Designing an antibody Fv against a VapC family toxin

The surface this antibody Fv covers is mostly helical, a mix of hydrophobic, polar and charged side chains with a few loop residues among them. It belongs to a VapC family toxin from a type II toxin-antitoxin system of Nostocales.

Target sequence: MSIYILDTNIVTLLQHEDNQIIQRIRVVDSSNIFVTTITLEEQLKGRLAIINKCNSNQNLQGLASAHRNLKLTQNFFCSLNLLEFNEAACECYKKLRQQKINRGSQDLRIAAIALVNRAIVVTQNRQDFKKVPDLSIEDWTR

Starting design: VH: EVTLKESGPALVKPTQTLTLTCTFSGFLARFFVIEIGWIRQPPGKALEWLANIELSGNKYYNPSLKNRLTISKDTSKNQVVLTMTNMDPVDTATYYCARLFFLAISVWGQGTMVTVSS VL: DIQMTQSPSSLSASVGDRVTITCLASEDIIGYLAWYQQKPGKAPKLLIYAADNLRSGVPSRFSGSGSGTDYTLTISSLQPEDFATYYCQQFGPDSLTFGGGTKVEIK

Predicted structure:
């Protein structure tokens, strides 16, 4: 049975209920669908940046709204199968870096998690991920 | 996908209480926190938000209608219920069940027409 | 309570025209604004979320912009299927408010 890891862009599509993503999740058994702590980190970074801006501008109404969005984000990830950037993934990531693969470090970390779990990366960005050796890739929006 | 179905069309008399039921279903209903709300639209007029409920229990009401509205859930039946008291002909509208997710209304029901007349 | 002032209330345009619709919030809503399209007898459809993010499947001629209190929906080249009513909606900490709507009609 195949294990699937959604990249950050695909998670955003799922959060906005993209029909193609939902239909593929139904077909491939949702117990085999995973997200990563890399995506969680990226989304939390965005939420915290807005909170920081509201504090700097003394925008209390916006601050309350930004904290509501932080809560929504936490609740979403608590409902998912979450894979961590563990020691094996760290070692895999280091080897990929030594091969000088020209990728953003967050995408390369997702790729490392996928390789150590023998998972398929679900992404719209096939061009960037195909540079990683031995990585299986699918685009569920096509 | 989340599917939303409102209770059928309603005719109510002035001063009566309206009760509307939204039944939700679909694959994602089992895996994600769901927030369900109600929006109305009088014929030829703008959309007006009424209330929403998180399935965790938090409730939110339009301040101008707060004393007339009650929203509740029955998670065993996958239902959200809106009650609106003291109906008046100006409350004649199409009432939509809606799914709120990540700062947007991503799914709307087909709507149910509620007419208030004597 | 955040009020949304949407303008214009209606406009007439021809196919191919660039159309701009604005929403003004009574307070800074930090980009937490959505745009909806509604055709007669139908439920609204989400076009844009978080001010400027196009929902999957919505044509690229639609775009959103703005920050703070001022937000804009733009249709770069109006098509026959775009004649509809458009609504903005803010997402506050404990309330939601729609704009009054903009009816886009064929000239």

All structures and binding outcomes here come from computer models, not measurements. Numbering is sequential along each chain, with no antibody scheme. Binder residues carry VH or VL, and the others are the target's. Each candidate is built on and compared with the baseline, the best design so far.

Take E to R at VH position 54, R to L at VL 55 and P to A at VL 93. Is predicted binding better or worse?

Result: Worse. VH E54 forms salt bridges with R68 and K71, whereas arginine puts a like charge beside R68. VL L55 trades a hydrogen bond to the H16 backbone for packing. VL A93 touches Q61, giving up A64, S65 and a backbone hydrogen bond to R68. We cannot assign the loss to one mutation.

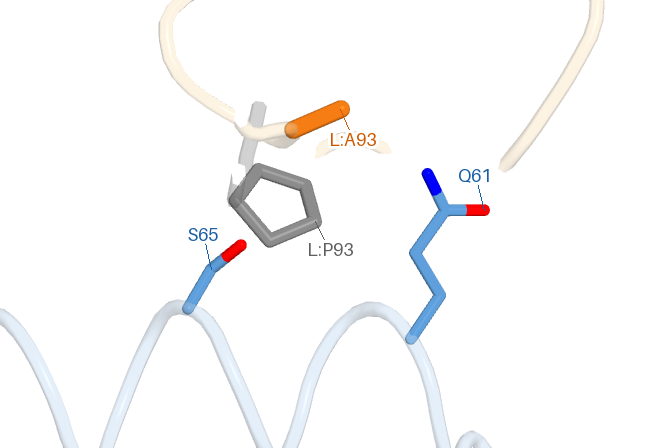
P to A at VL 93 near Q61 and S65, with the old binder overlaid on the new pose, the old side chain gray, the new orange and target residues blue. Dashes in these pictures mark polar contacts in a single prediction; the description keeps to bonds found in a majority of the models.

Does affinity rise or fall with E to R at VH 54, I to F at VL 30 and P to A at VL 93?

Result: It is predicted to fall steeply. VL I30 sits against C54, G62 and A66, where a ring might be too bulky, but this candidate's pose is too uncertain to explain the loss.

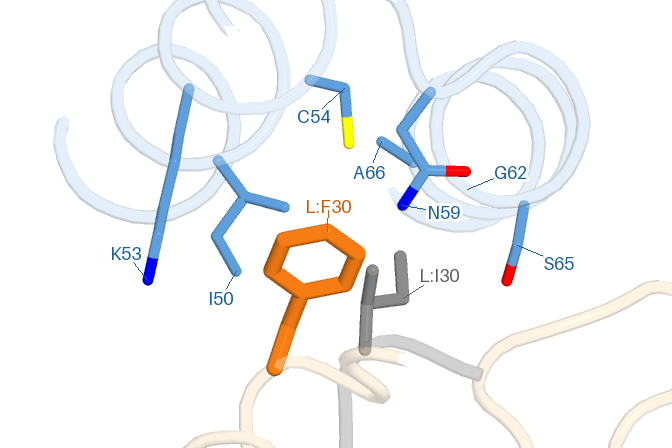
I to F at VL 30, with I50, C54, G62 and A66.

Is binding enhanced by Y to T at VL 32, in CDR-L1?

Result: No, predicted binding is diminished. Tyrosine lies against S65, A66 and N69 and hydrogen-bonds to N69. Threonine only grazes S65, and is probably too short to span this stretch of helix.

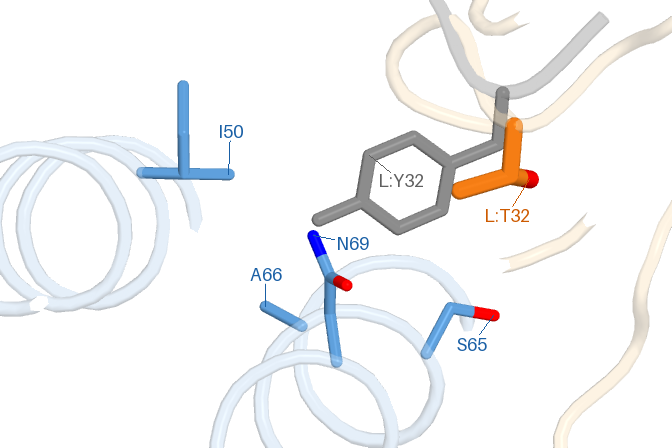
Y to T at VL 32, with S65, A66 and N69.

What should we expect from F to Y at VH 101, R to L at VL 55 and D to L at VL 94?

Result: Improved binding is predicted, and this becomes the baseline. In CDR-H3, VH Y101 keeps Q15 and E17 and exchanges F76 for L72. VL L55 gives up the bond to H16 and rests on D18, while VL S56 adds hydrogen bonds to D18 and Q20. Neither residue at VL 94 makes a lasting contact here. The credit belongs to the set.

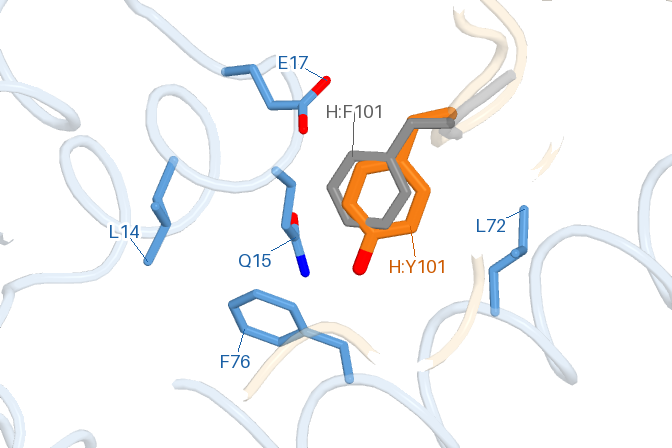
F to Y at VH 101, with Q15, E17, L72 and F76.

What do Y to W at VH 60, F to I at VH 102 and E to S at VL 27 do to binding?

Result: They greatly weaken modelled binding. VH F102 nestles among Q15, H16, L72, T73 and F76; isoleucine keeps only Q15 and the backbone hydrogen bond to H16. VH W60 meets R68 more fully than tyrosine does, and VL 27 skims Q61 either way. The lost ring is a suspect, though it is not isolated.

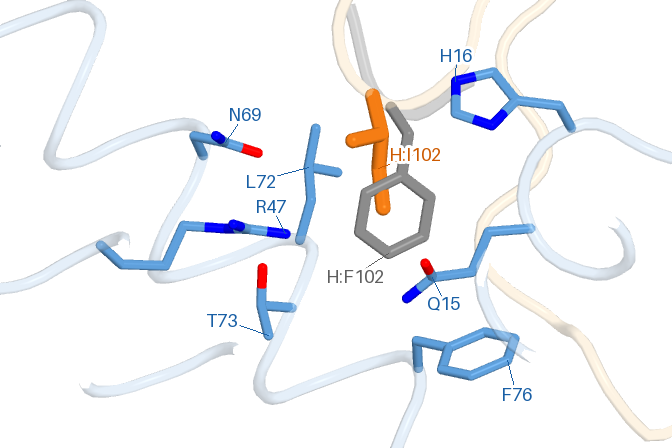
F to I at VH 102, with Q15, H16, L72 and F76.

Does F to L at VH 102, alone, cost us anything?

Result: Yes, a great deal of predicted binding. Leucine touches Q15 and H16 but loses L72, T73, F76 and the backbone hydrogen bond. Hydrophobicity alone seems insufficient; the broad, flat ring apparently bridges two helical segments.

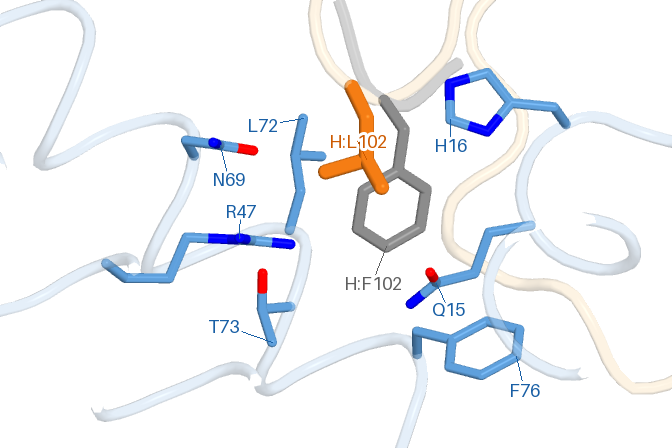
F to L at VH 102, with Q15, H16, L72 and F76.

Is P to A at VL 93, alone, an improvement or a regression?

Result: A predicted improvement, carried forward as the baseline. This CDR-L3 proline touches Q61 and A64. Alanine keeps Q61 and adds a backbone hydrogen bond to S65, and new bonds link VL E27 to Q61, VL F91 to S65 and VL G92 to G62. Replacing proline frees the backbone and restores its NH, which may let the loop settle. The earlier losing combinations contain this mutation too, so a group's outcome need not describe each member.

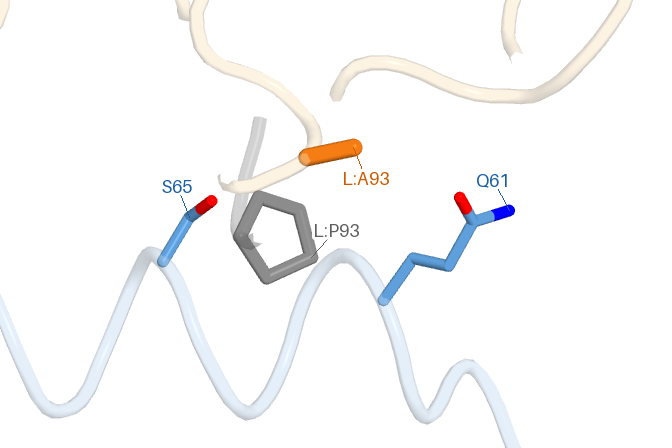
P to A at VL 93 near Q61 and S65, with the old binder overlaid on the new pose.

Do we gain or lose affinity with R to L at VH 30, F to P at VH 102 and F to N at VL 91?

Result: We lose heavily in computed affinity. VH P102 reaches only N69 and L72, and the backbone bond to H16 disappears. VH L30 trades a hydrogen bond to N81 for contact with S30 and L80, while VL N91 retains the backbone bond to S65. The missing VH 102 ring is a likely cause.

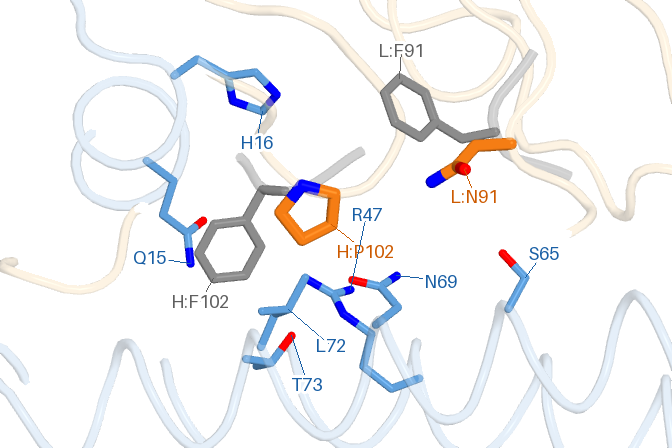
F to P at VH 102 and F to N at VL 91, with H16, S65, N69 and L72.

Is binding enhanced by E to R at VH 54 on its own?

Result: No, predicted binding is essentially unaltered, and the baseline stays. The CDR-H2 salt bridges to R68 and K71 give way to like charges side by side. We would expect a penalty, and the contacts do not explain its absence.

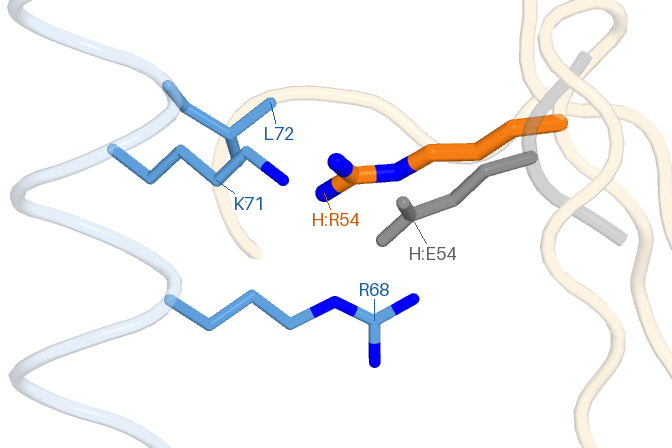
E to R at VH 54, with R68 and K71.

What is the expected outcome of Y to R at VH 101, S to L at VH 106 and S to T at VL 56?

Result: Binding is expected to diminish. VH R101 gains a salt bridge to E17 but leaves Q15 and L72. VH L106 lies against H16 and E17 without serine's hydrogen bond to E17. VL T56 keeps the bonds to D18 and Q20 and adds contact with L13. The new contacts may not repay the lost ring and hydroxyl.

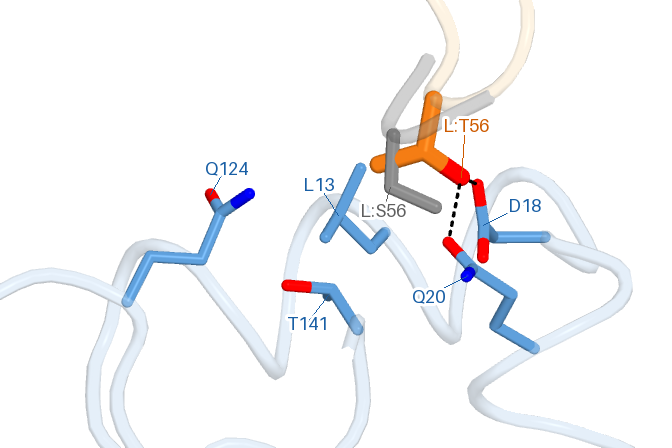
S to T at VL 56, with L13, D18, Q20 and T141.

What happens to binding with G to E at VH 26, F to N at VH 31 and F to Y at VH 32?

Result: Nothing notable; modelled binding holds steady and the baseline stays. VH 26 loses its backbone bond to R26. VH F31 covers S30 and L80, and VH F32 covers L14, E17 and I22, yet their replacements merely brush S79. These CDR-H1 contacts may contribute little, or be compensated elsewhere.

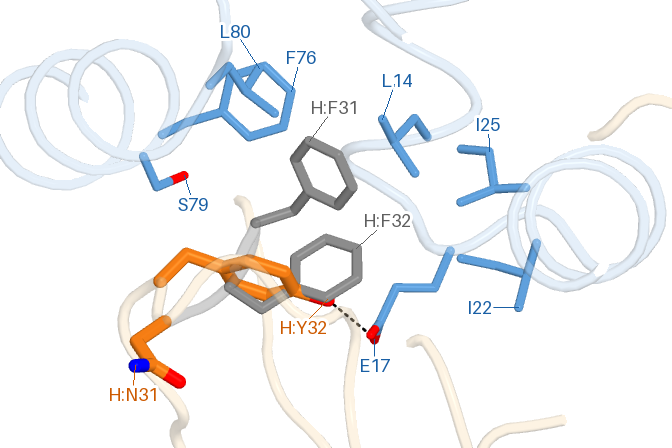
F to Y at VH 32 and F to N at VH 31, with L14, I22, S79 and L80.

Is there a cost to Y to F at VH 60, Y to F at VL 49 and L to V at VL 94?

Result: No, predicted binding holds, and we keep the baseline. Framework residue VL F49 adds L13 to the contacts with T12 and H16. VH F60 loosens from R68, and VL V94 loses the contacts leucine now makes with A64 and R68. Small gains and losses may cancel.

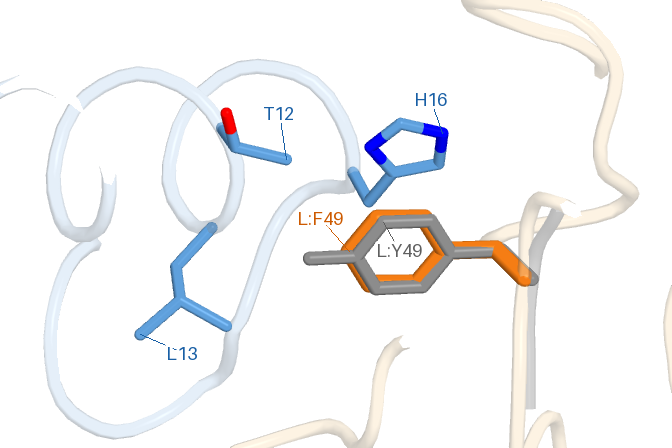
Y to F at VL 49, with T12, L13 and H16.

Are F to T at VH 31, E to A at VH 54 and L to I at VL 55 an improvement or a regression?

Result: A predicted regression. VH T31 lets go of S30 and L80, and VH A54 of R68 and K71. VL I55 shifts from D18 to H16, while VL S56 loses its backbone bond to D18 and its bond to Q20. Since both VH positions tolerate other mutations, the CDR-L2 shift may matter, but nothing isolates it.

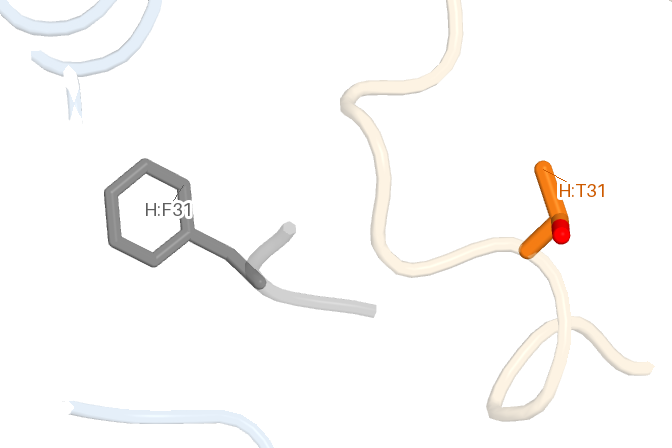
F to T at VH 31, with the old binder overlaid on the new pose and no target residue near enough to draw.

Does F to A at VH 102 gain or lose affinity?

Result: It loses a great deal of predicted affinity. A methyl group scarcely reaches N69 and L72, and the neighbours slip too: VH Y101 from L72 and VH L103 from N69. The ring probably helps seat this part of CDR-H3.

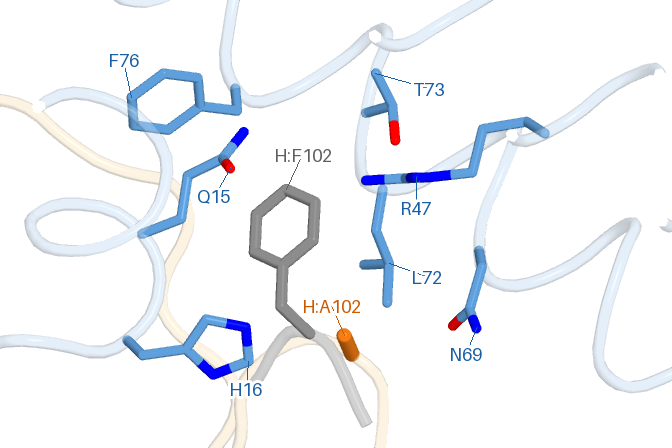
F to A at VH 102, with Q15, N69, L72 and F76.

Is binding enhanced by Y to S at VH 60, F to M at VH 102 and L to V at VL 94?

Result: No, computed binding is diminished. VH S60 and VL V94 both lose touch with R68. VH M102 keeps Q15, H16 and L72 but misses T73, F76 and the backbone bond. Methionine's reach may explain why the loss is milder than with other replacements here, though the accompanying mutations blur the comparison.

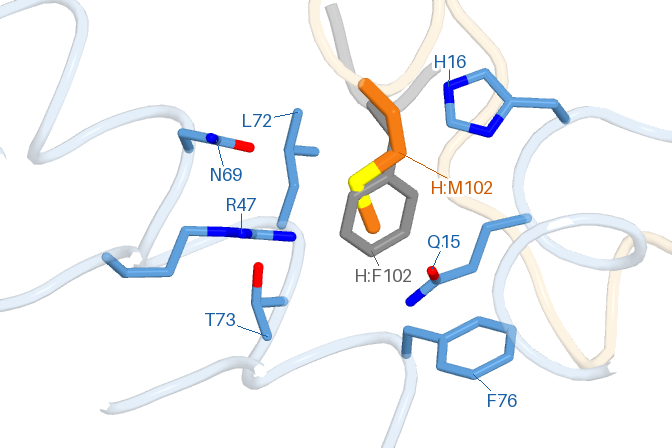
F to M at VH 102, with Q15, H16, L72 and F76.

The best design carries F to Y at VH 101, R to L at VL 55, P to A at VL 93 and D to L at VL 94. It is predicted to bind far better than the start, with a confidently modelled interface.

Final design: VH: EVTLKESGPALVKPTQTLTLTCTFSGFLARFFVIEIGWIRQPPGKALEWLANIELSGNKYYNPSLKNRLTISKDTSKNQVVLTMTNMDPVDTATYYCARLYFLAISVWGQGTMVTVSS VL: DIQMTQSPSSLSASVGDRVTITCLASEDIIGYLAWYQQKPGKAPKLLIYAADNLLSGVPSRFSGSGSGTDYTLTISSLQPEDFATYYCQQFGALSLTFGGGTKVEIK

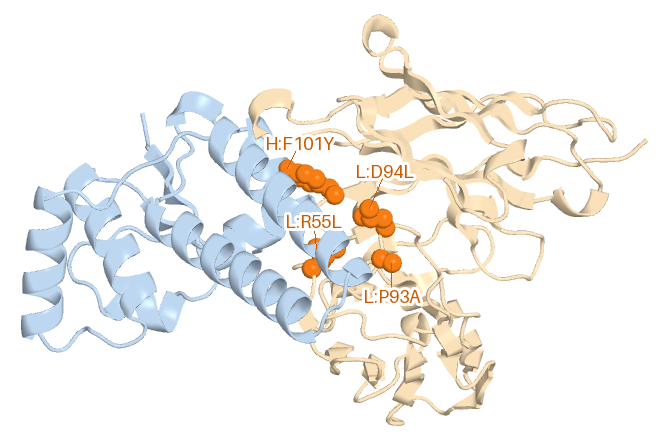
The final complex, with the target pale blue, the binder pale orange and side chains that differ from the start as orange spheres.

So what does this target want? The predictions favor, above all, phenylalanine at VH 102, linking Q15 and H16 to L72, T73 and F76. They prefer tyrosine to threonine at VL 32, and alanine to proline at VL 93, where the loop backbone bonds to G62 and S65. They favor VH Y101, VL L55 and VL L94 as a set and, less certainly, small hydroxyl side chains at VH 106 and VL 56, facing E17, D18 and Q20.

The predictions tolerate charge reversal at VH 54 and some remodelling of CDR-H1, so not every salt bridge or hydrophobic contact carries the interface. The clearest thing to avoid is trading the ring at VH 102 for a smaller or aliphatic side chain.